User: The target is a bacterial response regulatory domain-containing protein: MAKVLFIDDRLDEVIRQWQSSGCASNHELLPLEPFDSIERTCQMVNTFEPDVILIGYGLGKPDITGADVIRSLHEGGYSGYIIANSGSGTEQFNRAGVEIDGTANRSPRDLQKVVNNLTERRREK

My starting antibody Fv, numbered sequentially along each chain, is: VH: EVQLLESGGGLVQPGGSLRLSCAASGLTVSDNAMTWVRQAPGKGLEWVSGINGKSGTTYYADSVKGRFTISRDNSKNTLYLQMNSLRAEDTAVYYCAKALAAYAPFQYWGQGTLVTVSS VL: DIQMTQSPSSLSASVGDRVTITCRSSQGIQNWLAWYQQKPEKAPQSLIYAAAALQSGVPSRFSGSGSGTDFTLTISNLQPEDFATYYCQQSWSDSSTFGGGTKVEIK

Predicted starting complex, target first:
């Protein structure tokens, strides 16, 4: 069972699809609206302590990207996995010079597959 | 199956102290956010204190800051609430809970233990 | 502290009714709101978190909505086991607070 934090502006639909797919019984999910502040996002990560963060490059804010958030999380010592939203792909994160652990699209089956694979790797270590 | 069992409640005089315990099974206290919530007789719920799993950062409601201390013993898989300088308004059933984050939502609850502060 | 105002404080309803309970925060809390159910002499149980996410094992007749300051819990097709007290809770600040509760009674 993994703790999953995802940041998405279409939370209601994703939550319903996640729960109907059976992922909710295997993992703890915290869906969050995009924050105006990197500091507030980092405070939430410190409070929730997620195993996996699902985040897009564009957060609906012209001055803040997912890469900015990832950079601050790494500087703060976040040790979990960071998965790019598949709509962004890895290219934008690579250009920004931040590392991510993989990609997923917003479909419940793809999210479940990515999270389950990461959880299995972690247990095998 | 997750089980949380509170103990240590009882009758105490104002100004006294008690330590509440919450023995956990089916989860690891050091890996999870844990919390104390209280409910005065016939009243609503009041969050009291929480502790993060990995970091161990502690949080307190203003009404108990400086008087109550949340702690844990990872070798015993047990959460504690040390209550000092008790007042009549601290009379309540105290629940421990496993939280998703340090202060909400509270997913698994214990049965509660009653603390009565009366002269 | 963030004040959480629930309304109504109590309501009477019949089995099969649709009931709506509201919760209003004194400042914006985005989707950091949870709902709990408590039956007499029992511990509370989680119903909804993140304003709209159903806790595992909660019947689909429960739903939550809202963001910002105004939130709603809806119970469709009220059942005998749903007569209870309901609490909202914000977790936006590191000093979490509950609403005052809404008692749902049989008419």
């Amino acid at each position: 069972m993994a703790k999953v934090l995802f940041i998405d502006d279409r939370l209601d639909e994703v939550i319903r699809q996640w729960q109907s797919s059976g992922c909710a019984s295997n993992h703890e999910l915290l869906p969050l609206e995009p924050f105006d502040s990197i500091e507030r996002t980092c405070q939430m990560v410190n409070t929730f302590e997620p195993d996996v963060i699902l985040i897009g490059y564009g957060l609906g804010k012209p001055d803040i990207t997912g890469a900015d958030v990832i950079r601050s999380l790494h500087e703060g010592g976040y040790s979990g996995y960071i998965i790019a939203n598949s709509g962004s792909g890895t290219e934008q994160f690579n250009r920004a010079g931040v590392e991510i652990d993989g990609t997923a699209n917003r479909s419940p089956r793809d999210l479940q597959k990515v999270v389950n694979n990461l959880t299995e790797r972690r247990r095998e270590k | 199956e997750v089980q949380l069992l509170e103990s240590g409640g009882g009758l105490v005089q104002p100004g006294g102290s008690l330590r509440l315990s919450c023995a956990a099974s089916g989860l690891t206290v050091s890996d999870n956010a844990m919390t104390w919530v209280r409910q005065a007789p016939g009243k609503g719920l009041e969050w009291v204190s929480g502790i993060n799993g990995k970091s161990g950062t502690t949080y307190y409601a203003d009404s108990v800051k400086g008087r109550f201390t949340i702690s844990r013993d990872n070798s015993k898989n047990t959460l504690y609430l040390q209550m000092n300088s008790l007042r009549a308004e601290d009379t309540a059933v105290y629940y421990c809970a496993k939280a998703l984050a340090a202060y909400a939502p509270f997913q698994y609850w214990g049965q509660g233990t009653l603390v009565t502060v009366s002269s | 502290d963030i004040q959480m105002t629930q309304s109504p404080s109590s309501l009477s309803a019949s089995v099969g009714d649709r009931v709506t309970i509201t919760c209003r925060s004194s400042q914006g809390i985005q989707n950091w709101l949870a709902w709990y159910q408590q039956k007499p002499e029992k511990a509370p149980q989680s119903l909804i978190y993140a304003a709209a996410a159903l806790q595992s094992g909660v019947p689909s007749r429960f739903s939550g909505s809202g963001s910002g300051t105004d939130f709603t819990l809806t119970i469709s097709n009220l059942q005998p086991e749903d007569f209870a007290t309901y609490y909202c809770q914000q977790s936006w600040s590191d000093s979490s607070t509950f609403g005052g509760g809404t008692k749902v009674e049989i008419k």

Which site matters?

Reply: A hydrophobic patch of target L30, L32, F35, M44 and F48, bordered by T47 and the acidic D12, E28, E33, E49 and D51. The starting Fv has no reliable pose, so its contacts are unknown. All structures and effects here are model predictions, untested by experiment.

User: The first step pairs heavy S55R in CDR-H2 with light A52R in CDR-L2. Do they improve the binder?

Reply: It appears not; predicted binding barely changes. The pose stays uncertain, and the start remains the working design.

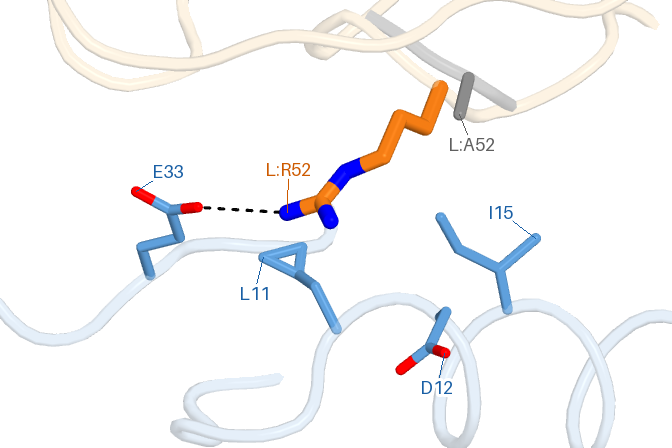
Light A52R near target D12 and E33, with the old side chain gray, the new orange and target residues blue. Each close-up shows one of several predicted models, with close polar atoms joined by dashes; the text goes by what most predictions agree on, which may be fewer bonds.

User: Describe the change in affinity from heavy N52S, in CDR-H2.

Reply: Predicted affinity holds steady. The smaller polar side chain leaves the pose unresolved and is not kept.

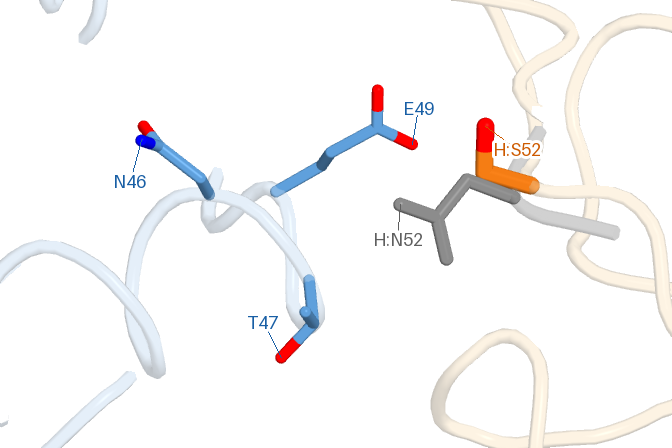
Heavy N52S with target N46, T47 and E49.

User: Is heavy N52R neutral?

Reply: No, it is predicted to be detrimental. Arginine may be too long here, though no dependable contacts support that.

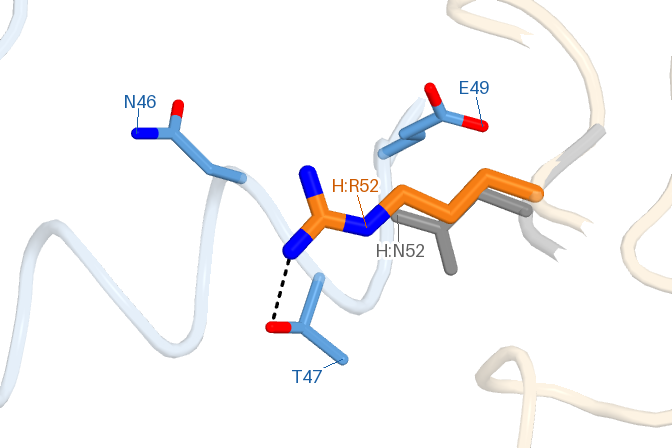
Heavy N52R with target N46, T47 and E49.

User: Could heavy L100F in CDR-H3, with light framework Y49F, weaken the interaction?

Reply: Yes, predicted binding weakens. One adds bulk and the other removes a hydroxyl, but without a trustworthy pose the cause is unclear.

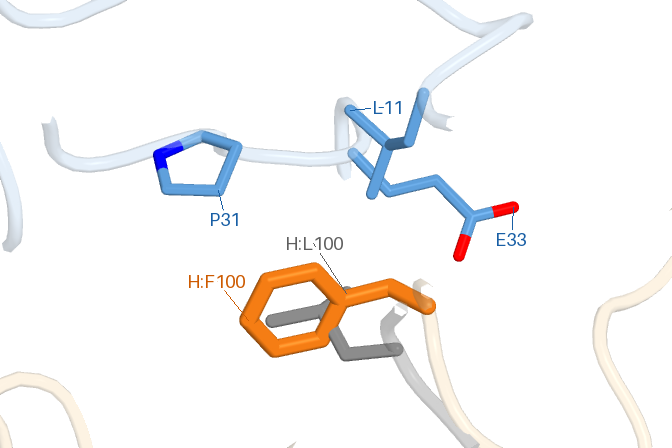
Heavy L100F near target L11, P31 and E33, with the old binder laid onto the new pose.

User: Would I regret ordering heavy S55G?

Reply: Probably; modelled binding gets worse. Glycine may loosen the loop, but the pose is still too uncertain to say.

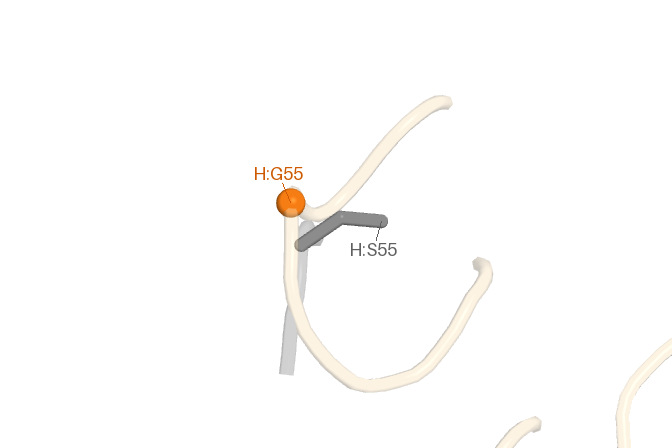
Heavy S55G, with the old binder laid onto the new pose and no target residue close enough to draw.

User: Do heavy P105Y in CDR-H3 and light Q30L in CDR-L1 improve the binder?

Reply: It appears so: predicted binding improves greatly, and a well-defined pose emerges. Heavy Y105 rests on target L30 and F48, and light L30 on target E33 and F35. Covering both ends of the hydrophobic patch probably anchors the Fv, though the credit cannot be divided. This becomes the working design.

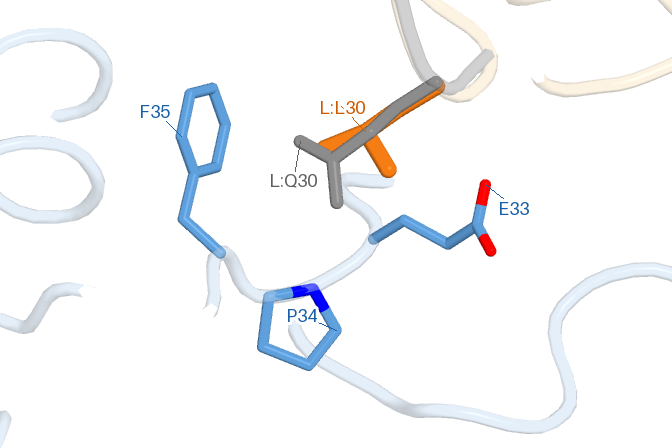
Light Q30L with target E33, P34 and F35.

User: Light N31, in CDR-L1, grazes target L11, P31 and E33. How does N31E change affinity?

Reply: Predicted affinity falls. The glutamate contacts target L11, L32 and E33 and hydrogen-bonds to E33's backbone, but brings two negative charges together. Light S67 also loses its hydrogen bond to E33. Repulsion probably outweighs the added contact.

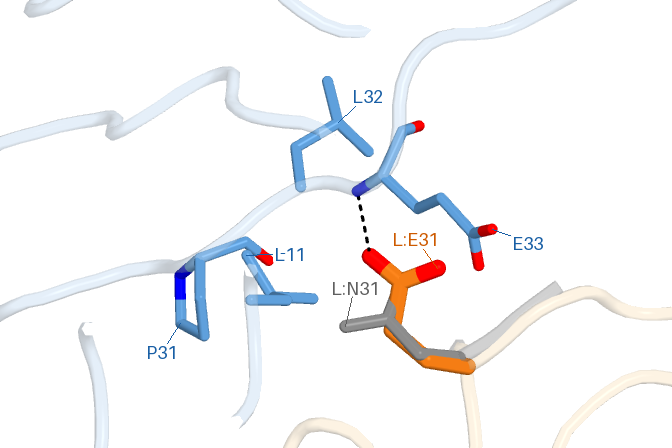
Light N31E with target L11, P31, L32 and E33.

User: Heavy S55 hydrogen-bonds to target E49 through backbone and side chain. Is S55T neutral when paired with light N31F, at that lightly touching position?

Reply: No, predicted binding drops sharply and the pose becomes unreliable. Either the branched threonine or the bulky ring could crowd a polar contact. Both are discarded.

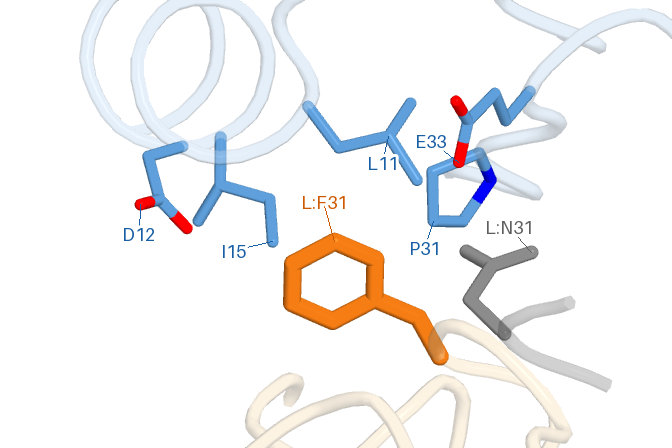
Light N31F with target L11, D12, I15, P31 and E33.

User: Heavy N52 hydrogen-bonds to target T47's backbone and leans on E49. Could N52T weaken the interaction?

Reply: Unlikely; predicted binding stays similar. Threonine loses the hydrogen bond but nestles against T47 and E49. With serine also neutral and arginine worse, compact polar residues seem to suit this position. N52 stays.

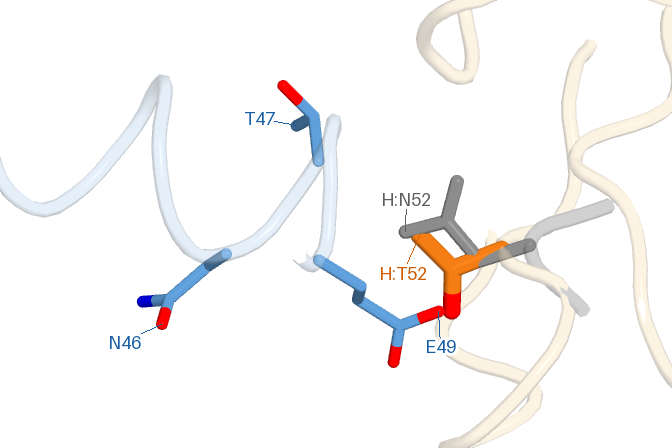
Heavy N52T with target N46, T47 and E49.

User: Heavy A101 sits against target T47 and F48, and light W32 against target L32, F35, M44 and F48. Would I regret ordering A101S with W32F?

Reply: Probably; modelled binding is far worse, with no dependable pose. A hydroxyl beside the hydrophobic patch or a differently shaped ring could each spoil the fit.

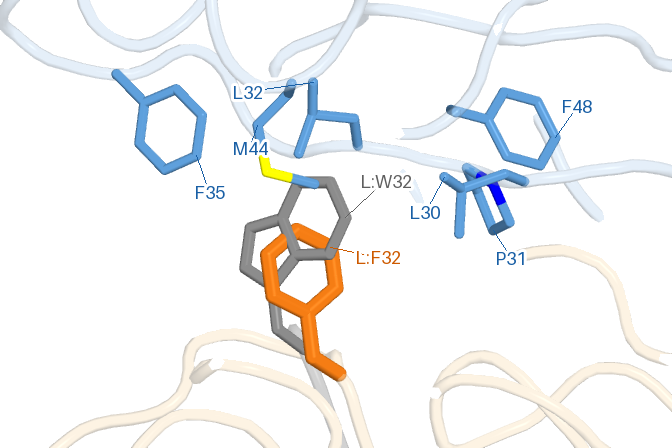
Light W32F with target L30, P31, L32, F35, M44 and F48.

User: Heavy L100 touches target E28, and its backbone hydrogen-bonds to K3. Does L100I improve the binder?

Reply: It appears not; predicted binding worsens. Isoleucine keeps that bond and contacts target K3, L30 and F48, but heavy Y103 loses its hydrogen bond to T47 and heavy Y105 leaves F48. Branching near the backbone may displace these CDR-H3 neighbours.

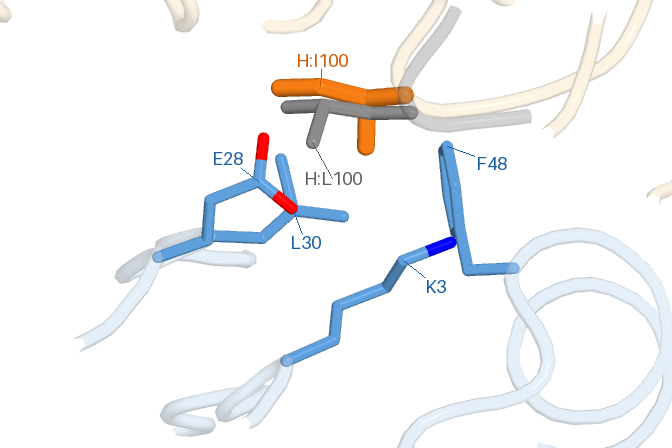
Heavy L100I with target K3, E28, L30 and F48.

User: Heavy Y105 covers target L30 and F48, while light S93 in CDR-L3 brushes R40. Describe the effect of Y105H with S93R.

Reply: Predicted affinity falls steeply, and the pose is no longer clear. Histidine offers less hydrophobic surface and arginine may repel target R40; either could be responsible.

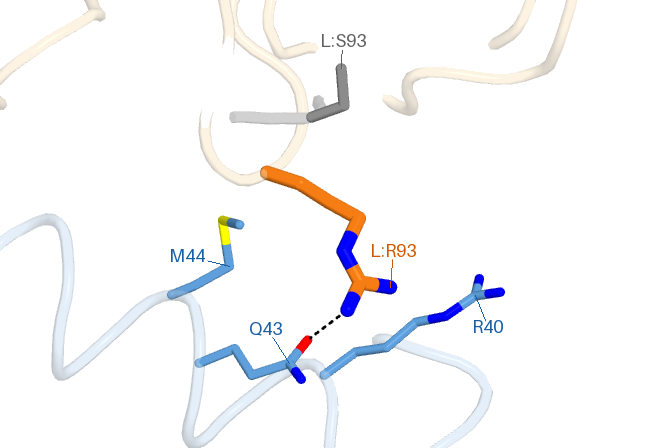
Light S93R with target R40, Q43 and M44.

User: Heavy Y103 rests on target T47 and hydrogen-bonds to it; light Y49 hydrogen-bonds to target L29's backbone. Is Y103T with Y49M neutral?

Reply: No, the prediction is weaker binding. Threonine scarcely reaches T47, and methionine contacts target L30 without the hydrogen bond. Heavy N52's bond shifts from T47 to N46, light W32 leaves F48, and light L54 loses its bond to Q19. The tyrosines probably help position the whole interface.

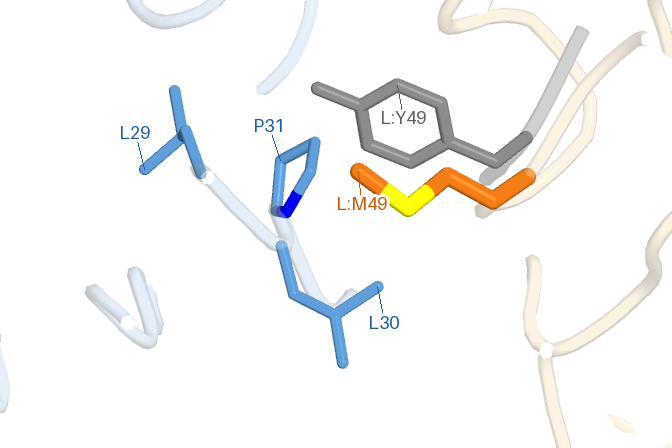
Light Y49M with target L29, L30 and P31.

User: Heavy Y59, in CDR-H2, skims target T47. Could Y59D with heavy Y103F, which alters T47's hydrogen-bond partner, weaken the interaction?

Reply: Yes, predicted binding weakens. Aspartate makes no lasting contact, and phenylalanine still lies on T47 but cannot hydrogen-bond. Heavy N52 and G53 also lose their bonds to T47 and E49. This polar network probably matters, though neither replacement is isolated.

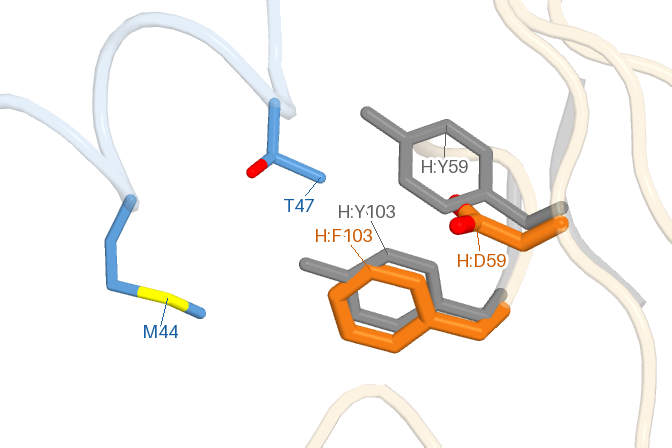
Heavy Y103F and Y59D with target M44 and T47.

User: Light A52 grazes target I15. Light W92 lies against target F35 and R40, with a backbone hydrogen bond to R40. Would I regret ordering A52R with W92F?

Reply: No, predicted binding improves, and both join the working design. Light R52 forms a salt bridge with target D12, F92 keeps only the packing against R40, and light N31 settles against E33. The salt bridge is a plausible cause, but A52R never appears alone, and its earlier pairing, without a settled pose, changes little.

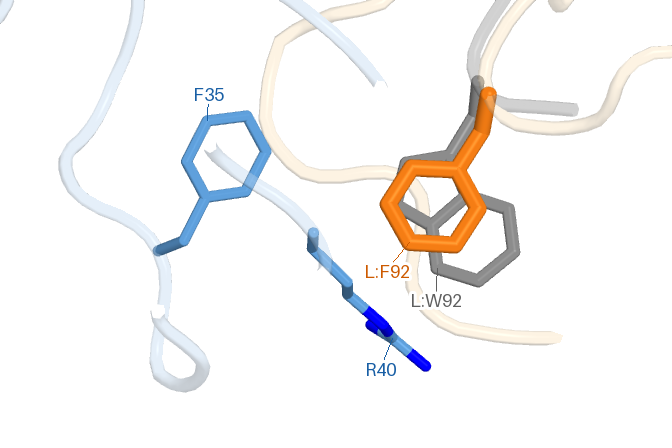
Light W92F with target F35 and R40.

User: Light W32 now contacts target L32 and M44. Does W32L improve the binder?

Reply: It appears so, with a large predicted gain, and it is carried forward. The leucine reaches target L32, F35, M44 and F48, while heavy K54 gains contact with E49. A smaller, more flexible side chain probably seats better than a flat ring, consistent with the poor result for the pair containing W32F.

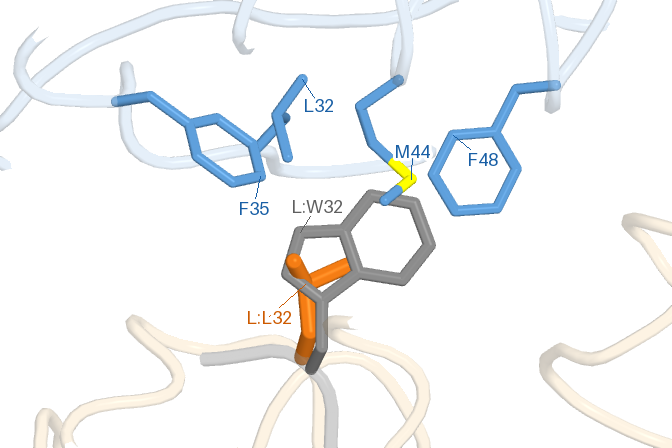
Light W32L with target L32, F35, M44 and F48.

User: Heavy K54 and S55 both hydrogen-bond to target E49, and K54 also leans on it and forms a salt bridge with D51. How does K54L with S55F change affinity?

Reply: Predicted affinity falls. Both backbone bonds survive, but the salt bridge and serine's side-chain bond vanish. The light chain gains contacts with target L11, I15 and L29 while losing those with M44 and Q19. This acidic edge seems to prefer polar partners.

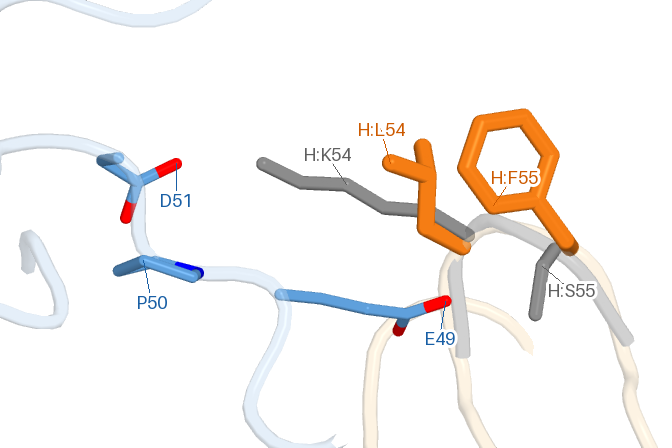
Heavy K54L and S55F with target E49, P50 and D51.

User: Which design is best overall?

Reply: The one carrying heavy P105Y and light Q30L, W32L, A52R and W92F, predicted to bind far better than the start: VH: EVQLLESGGGLVQPGGSLRLSCAASGLTVSDNAMTWVRQAPGKGLEWVSGINGKSGTTYYADSVKGRFTISRDNSKNTLYLQMNSLRAEDTAVYYCAKALAAYAYFQYWGQGTLVTVSS VL: DIQMTQSPSSLSASVGDRVTITCRSSQGILNLLAWYQQKPEKAPQSLIYAARALQSGVPSRFSGSGSGTDFTLTISNLQPEDFATYYCQQSFSDSSTFGGGTKVEIK

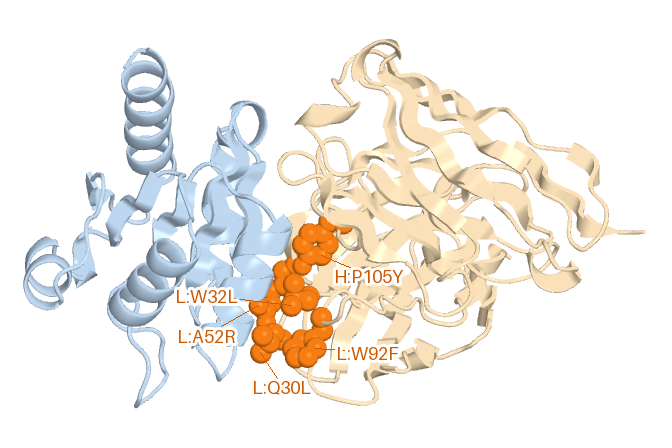
The final complex, with the target pale blue, the binder pale orange and side chains differing from the start as orange spheres.

User: What does this target want from a binder?

Reply: The predictions favor well-fitted hydrophobic side chains over the central patch: leucine at light 32 and 30, tyrosine at heavy 105, leucine at heavy 100 and alanine at heavy 101, with light F92 beside target F35 and R40.

Around the patch, they favor complementary charges and hydrogen bonds. Light R52 pairs with target D12 and, in the final model, E33; heavy K54 pairs with D51. Compact polar residues suit heavy 52 and 55 and light 31, while heavy Y103 and light Y49 supply hydroxyls to target T47 and L29.

They disfavor negative charge beside target E33, isoleucine at heavy 100, arginine at heavy 52 and tryptophan at light 32. Paired replacements also suggest, less certainly, avoiding hydrophobic side chains facing target E49 and D51, and keeping the interface tyrosines.